# Fitting a minibinder to an enoyl-CoA hydratase-related protein

The site on this enoyl-CoA hydratase-related protein from Mycobacteriaceae poses a mixed chemical problem. Its strands carry aliphatic and aromatic side chains, with charged residues and polar backbone close by. Covering nonpolar surface is generally favorable, but any polar group that loses its water needs a new partner.

All structures and binding effects here come from computation rather than measurement, so they may be mistaken.

Target sequence: MTESEFVSVRTAPEHPGIGTIALSRPPTNALTRQMYRELAQAAAEVSERDDIRVVIVYGGHEIFCTGDDLAELAELSADEMARSAGDRQAALTAVAELAKPTIAAITGYALGSGLELALAADWRVAGDNVKVGSPEILAGMIPGGGGTVRC

Starting minibinder, 69 residues: SPNLVVKVSPVPGSDPDDPRYTLVFYRADENGDLYEVDRKNVSLNDNLSDDQRDIYAALIRLIDLVTGQ

Modelled complex:
Amino acid sequence: MTESEFVSVRTAPEHPGIGTIALSRPPTNALTRQMYRELAQAAAEVSERDDIRVVIVYGGHEIFCTGDDLAELAELSADEMARSAGDRQAALTAVAELAKPTIAAITGYALGSGLELALAADWRVAGDNVKVGSPEILAGMIPGGGGTVRC
Amino acid sequence: SPNLVVKVSPVPGSDPDDPRYTLVFYRADENGDLYEVDRKNVSLNDNLSDDQRDIYAALIRLIDLVTGQ
Repeated sequence: MTESEFVSVRTAPEHPGIGTIALSRPPTNALTRQMYRELAQAAAEVSERDDIRVVIVYGGHEIFCTGDDLAELAELSADEMARSAGDRQAALTAVAELAKPTIAAITGYALGSGLELALAADWRVAGDNVKVGSPEILAGMIPGGGGTVRC
Repeated sequence: SPNLVVKVSPVPGSDPDDPRYTLVFYRADENGDLYEVDRKNVSLNDNLSDDQRDIYAALIRLIDLVTGQ
């Protein structure tokens, strides 16, 4: 029962069976080493909970995730960079290997490691009603083969 | 993971006691252009398996999340 600062598991009685892994690190949900560890913890929690049967990954109303926190990366030593890469890989793998259906709910942008997180989910969804003004959001949500938006 | 994109929309004018939604399923071709591969009109009141109900409830919940509700 570890307190999480930036990544939490949320449930609501009005949405039974749904567990949401919520990213909340303003303004862009940029991923720090701490967030990768918290993301892996959230993946483990949703996997263990019998009340959760479907998982949503969500970054809030404004944005999904722009990738690694570049300010943090710039200050890491070589050893810290290696551990950060390990934490990143462990977190993305934990989401990708969830045995429960997992859906990335994308608003704004999914870039860099944020795009990799969205791709770790089984499905990626944007509602029509959110599509105010950004063709790049749609391009960033188009899978694979060269359809990924470049940053 | 399958490279699938889903668009979820409420069906306008549906019965408030039996709201309905359109799910449109897309894949990308080798150029990255989306093409529709399936579509369904669904309600949580349909005769759904437990797995179908869970997935559809999550997709419907996503409307609120991506609209900020």

Each mutant is compared with the parent, the best design up to that point.

## The binder's sheet and helix

The first edit, A28Q, puts a long, polar amide on the binder's second strand. The starting design cannot be placed reliably on the target, so A28 has no assignable partners. The prediction is essentially unchanged. The mutant's placement is also uncertain, and alanine stays.

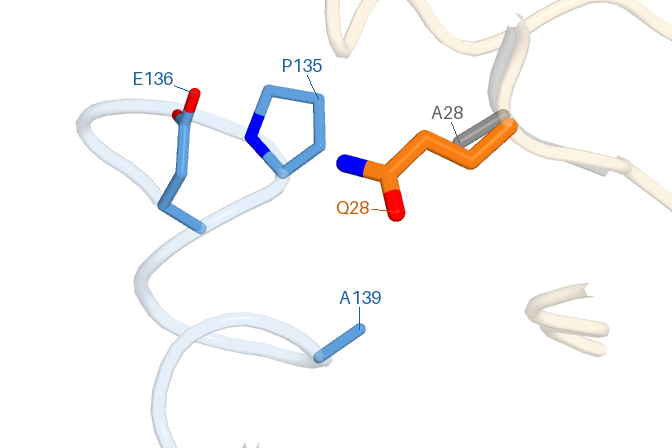
A28Q near target P135, E136 and A139, with the old binder overlaid on the new pose, the old side chain gray, the new one orange and target residues blue. These views use one predicted model apiece and draw its polar contacts as dashes; a bond that most other predictions lack is treated as absent in the text.

A28T tries a small, branched residue that generally suits strands at the same position. It comes out level with the parent in the prediction, still without a settled binding mode, and is dropped.

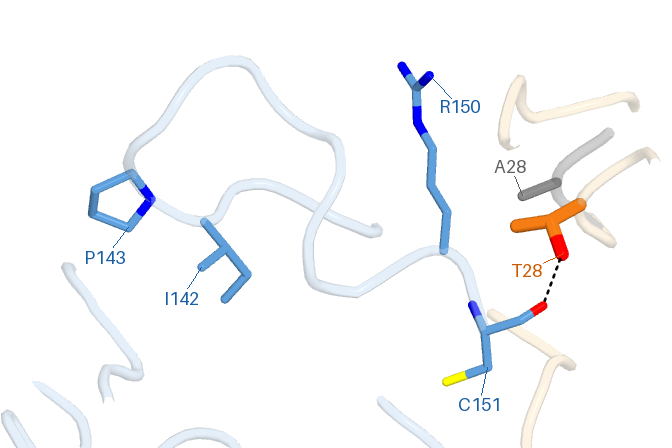
A28T with target I142, P143, R150 and C151.

In the binder's helix, A58M swaps a methyl group with unknown partners for a long, flexible side chain. The result is a predicted loss. Methionine may need more room than is available, though no dependable contacts confirm this.

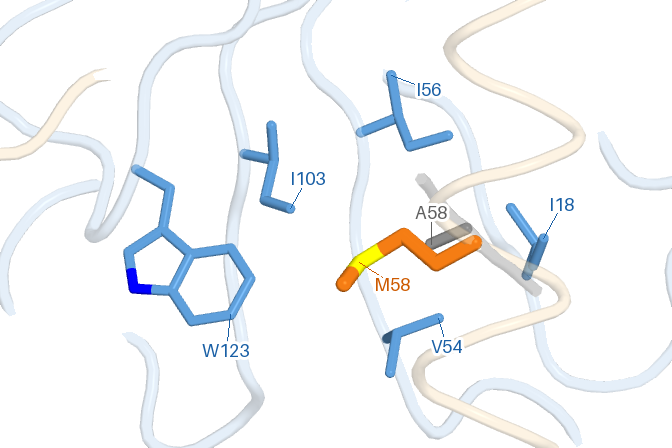
A58M with target I18, V54, I56, I103 and W123.

L59G strips the side chain from the next helix residue, whose contacts are also unresolved. This mutant comes out behind in the prediction. Glycine removes nonpolar surface and tends to destabilize helices, and either effect could be responsible.

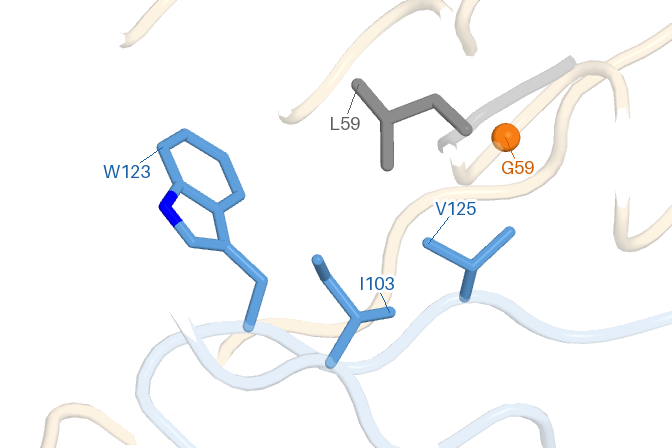
L59G beside target I103, W123 and V125.

On the binder's third strand, K40R exchanges one positive side chain, with no known partner, for another. Predicted binding holds steady and the placement stays ambiguous, so lysine remains.

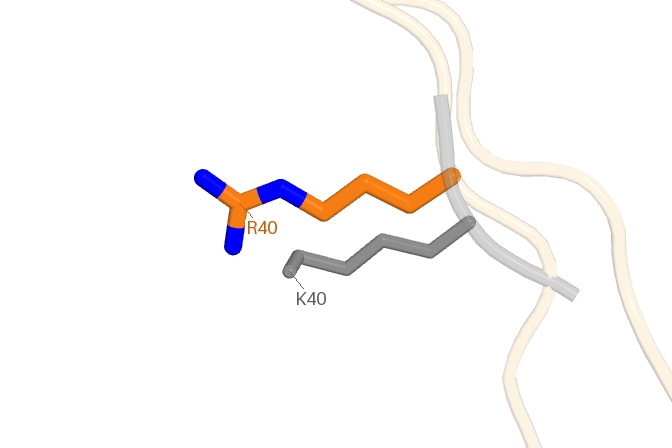
K40R, with no target residue near enough to draw.

Back in the helix, A57S adds a hydroxyl to an alanine whose surroundings are uncertain. There is neither a predicted gain nor a loss, and the starting design is still the parent.

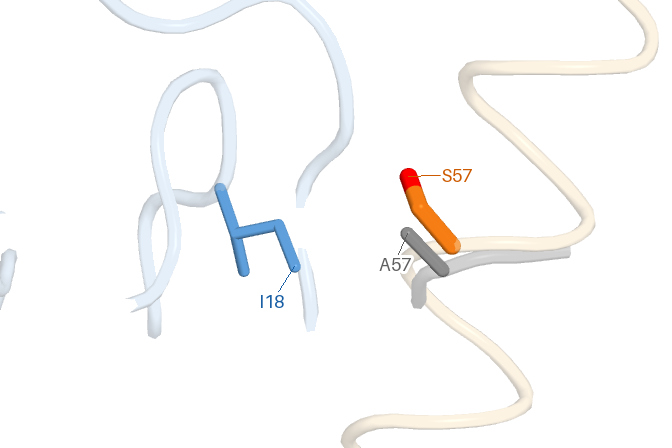
A57S near target I18.

L62A trims a helix leucine, likewise without assignable contacts, to a methyl group. The predicted gain is large. The binder now takes a defined position, with A62 resting against target V125. A plausible reading is that leucine holds the helix away from the target's strands, whereas alanine lets it settle. This mutant becomes the parent.

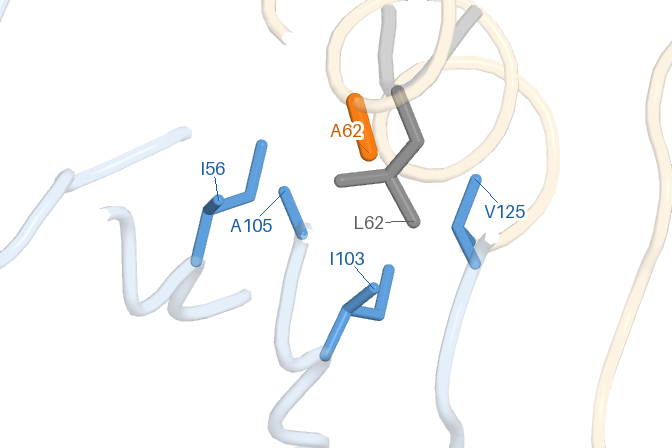
L62A among target I56, I103, A105 and V125.

## The strand alongside target W123 and R124

L4E introduces an acid on the binder's first strand, where leucine lies against target W123 and hydrogen bonds through its backbone to R124. The mutant comes out ahead in the prediction. E4 keeps those backbone bonds and forms a hydrogen bond to W123, while binder F25 now packs against that tryptophan. A polar side chain may suit this spot better, leaving F25 to cover the ring. The edit is carried forward.

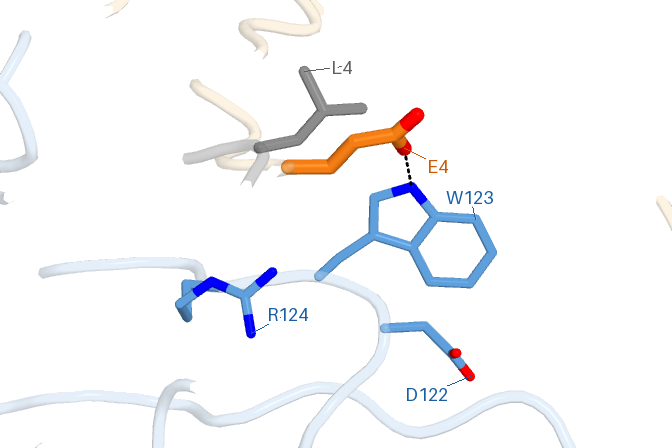
L4E with target D122, W123 and R124.

E4Q removes the charge from this partner of target W123 while keeping its shape. The prediction hardly moves. Q4 retains the backbone bonds to R124 but loses the hydrogen bond to W123, and binder V66 loses contact with target A126. Neither the charge nor the bond to W123 therefore seems essential to the advantage over leucine. The parent keeps E4.

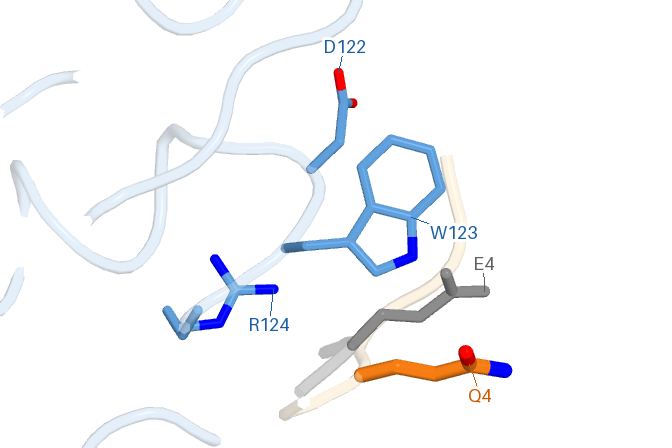
E4Q with target D122, W123 and R124.

Farther along the strand, K7N shortens a lysine that only grazes target P143 and G144. Mutant and parent are predicted to bind about equally well. N7 finds no consistent partner, and binder D54 stops touching target V54. Position 7 appears to contribute little, and the edit is set aside.

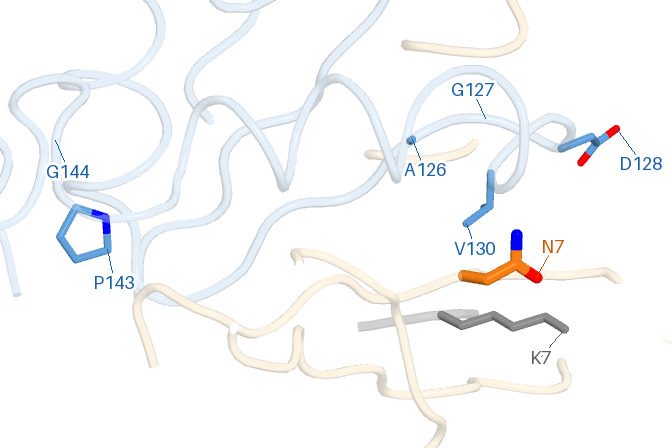
K7N with target A126, G127, D128, V130, P143 and G144.

## The helix across the target's strands

I63Y places an aromatic ring on the helix where isoleucine leans on target V125. This brings a predicted gain, and Y63 joins the parent. The tyrosine only brushes V125, so the contacts do not explain the improvement.

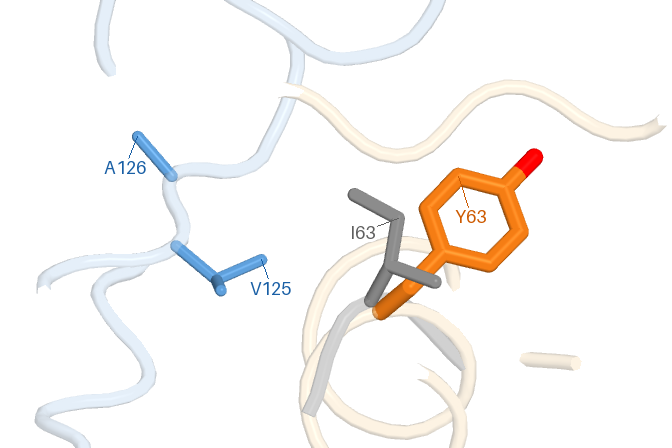
I63Y beside target V125 and A126.

Near the end of the helix, V66F enlarges a valine nestled among target A105, I106, T107, A126 and G127. In the prediction, the mutant falls behind. Phenylalanine keeps all those neighbors and also reaches Y58 and V125. The ring probably crowds a space that valine already fills, a reminder that touching more residues need not mean fitting better.

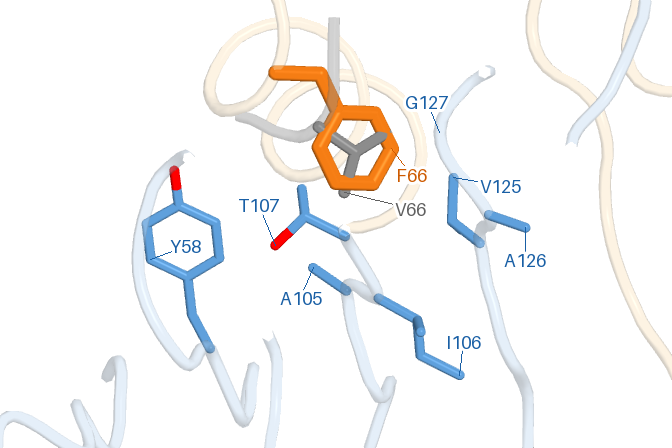
V66F among target Y58, A105, I106, T107, V125, A126 and G127.

A58F adds a ring to the helix alanine that sits against target I18 and V54. A large predicted loss follows. F58 additionally contacts target V55, P101, T102, I103 and W123, but the binder shifts. Although its A62 gains target I103, its F25, D54 and L59 part from W123, V54 and I103, respectively. Together with the methionine result, this suggests that bulk at position 58 disrupts the close approach of the helix.

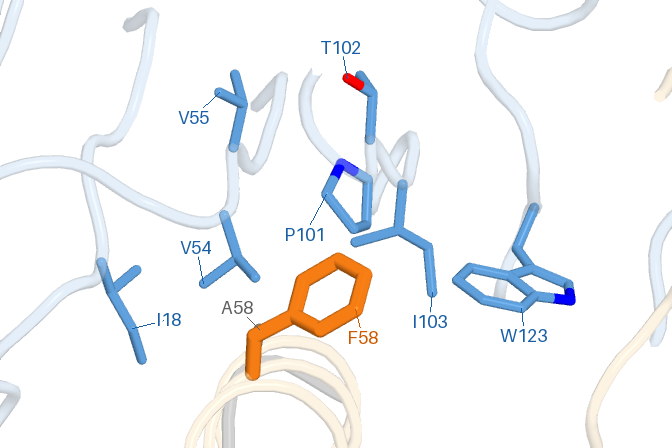
A58F among target I18, V54, V55, P101, T102, I103 and W123.

L65F replaces a helix leucine that contacts target I56 and Y58 and makes a backbone hydrogen bond to Y58. The computed outcome is a tie. F65 preserves these interactions and reaches target T20, while binder Y26 meets target P143. There seems to be room for a ring here but no reward for it, so leucine stays.

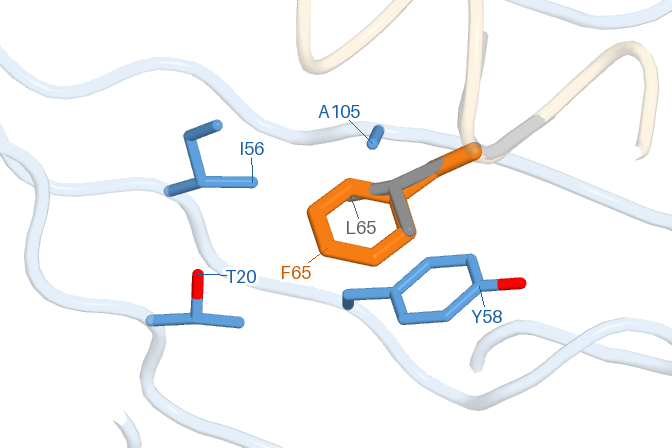
L65F with target T20, I56, Y58 and A105.

V66Y offers a hydroxyl-bearing ring in place of the valine held between target A105–T107 and A126–G127. It comes out behind in the prediction. The binder moves, and Y66 holds on to only T107 and G127, although binder A62 picks up target A105. Both aromatic edits at this position point to limited space, and valine is retained.

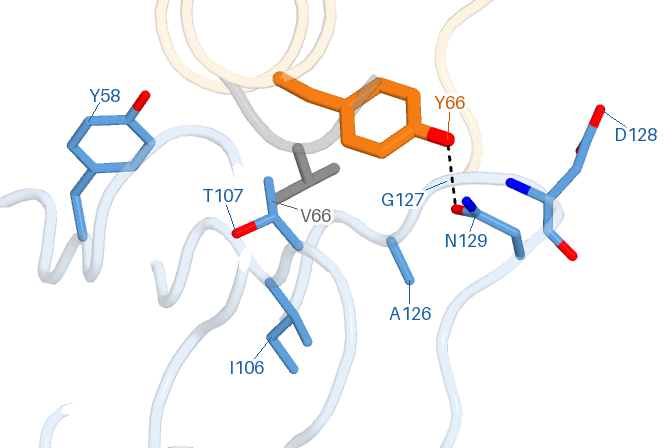
V66Y with target Y58, I106, T107, A126, G127, D128 and N129.

## The binder's N-terminal segment

V5D puts a short acid on the first strand, where valine makes only glancing contact with target R124, M141 and I142. The outcome is a predicted gain. D5 forms a salt bridge with R124, and the neighboring residues adjust. Binder P2 now lies against target D122 and W123, and binder N3 pairs its backbone with that of D122. In exchange, P2 gives up a backbone hydrogen bond to R124, and E4 its packing against W123. Charge pairing is the likely driver, perhaps helped by the rearranged terminus. D5 passes into the parent.

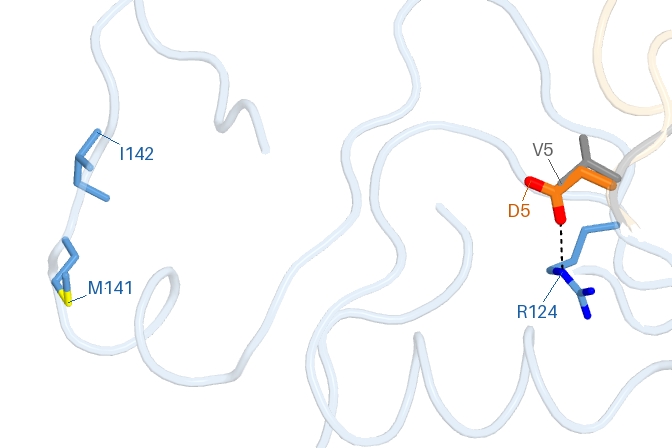
V5D with target R124, M141 and I142.

P2F substitutes an aromatic residue for the loop proline touching target D122 and W123. The prediction shows no appreciable difference. F2 contacts W123 but no longer D122, so the larger ring seems to add nothing overall, and proline remains.

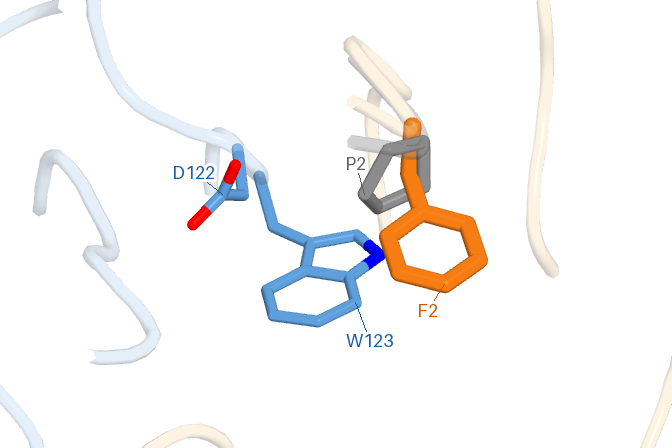
P2F beside target D122 and W123.

## The whole interface

The best design of the series combines L62A, L4E, I63Y and V5D. It comes out far ahead of the start in the prediction, and its interface is modelled with confidence.

Final sequence: SPNEDVKVSPVPGSDPDDPRYTLVFYRADENGDLYEVDRKNVSLNDNLSDDQRDIYAALIRAYDLVTGQ

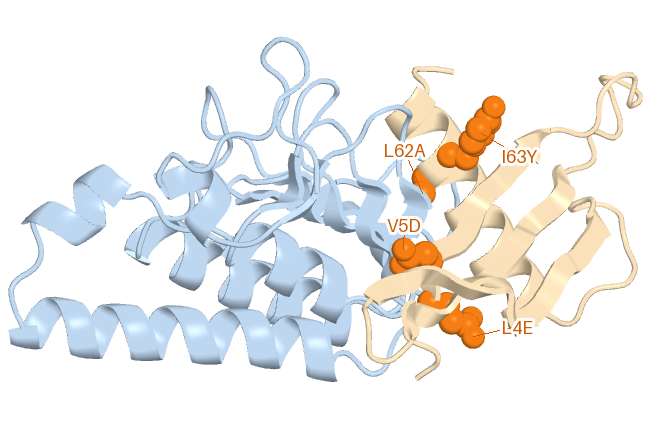
The final complex, with the target pale blue, the binder pale orange and side chains that differ from the start as orange spheres.

The predictions favor a binder that pairs a strand with the target's backbone and lays a helix closely across its nonpolar side chains. Binder N3, E4 and V6 supply the backbone pairing with target D122 and R124. Position 4 does well with a polar residue, either glutamate or glutamine, and position 5 with an acid facing R124. Nonpolar binder residues V6, F25, I55 and L59 gather around target W123, while V8 meets V125.

Along the helix, binder D54 forms a salt bridge with target R53, and R61 lies against target H15, I18 and I56. The favored side chains are alanine at 58 and 62, valine at 66, and leucine or phenylalanine at 65. Tyrosine is preferred to isoleucine at 63, for reasons that remain unclear. The predictions argue against glycine at 59, aromatic rings at 66 and, above all, bulk at 58 or 62, where the helix appears to need the closest fit.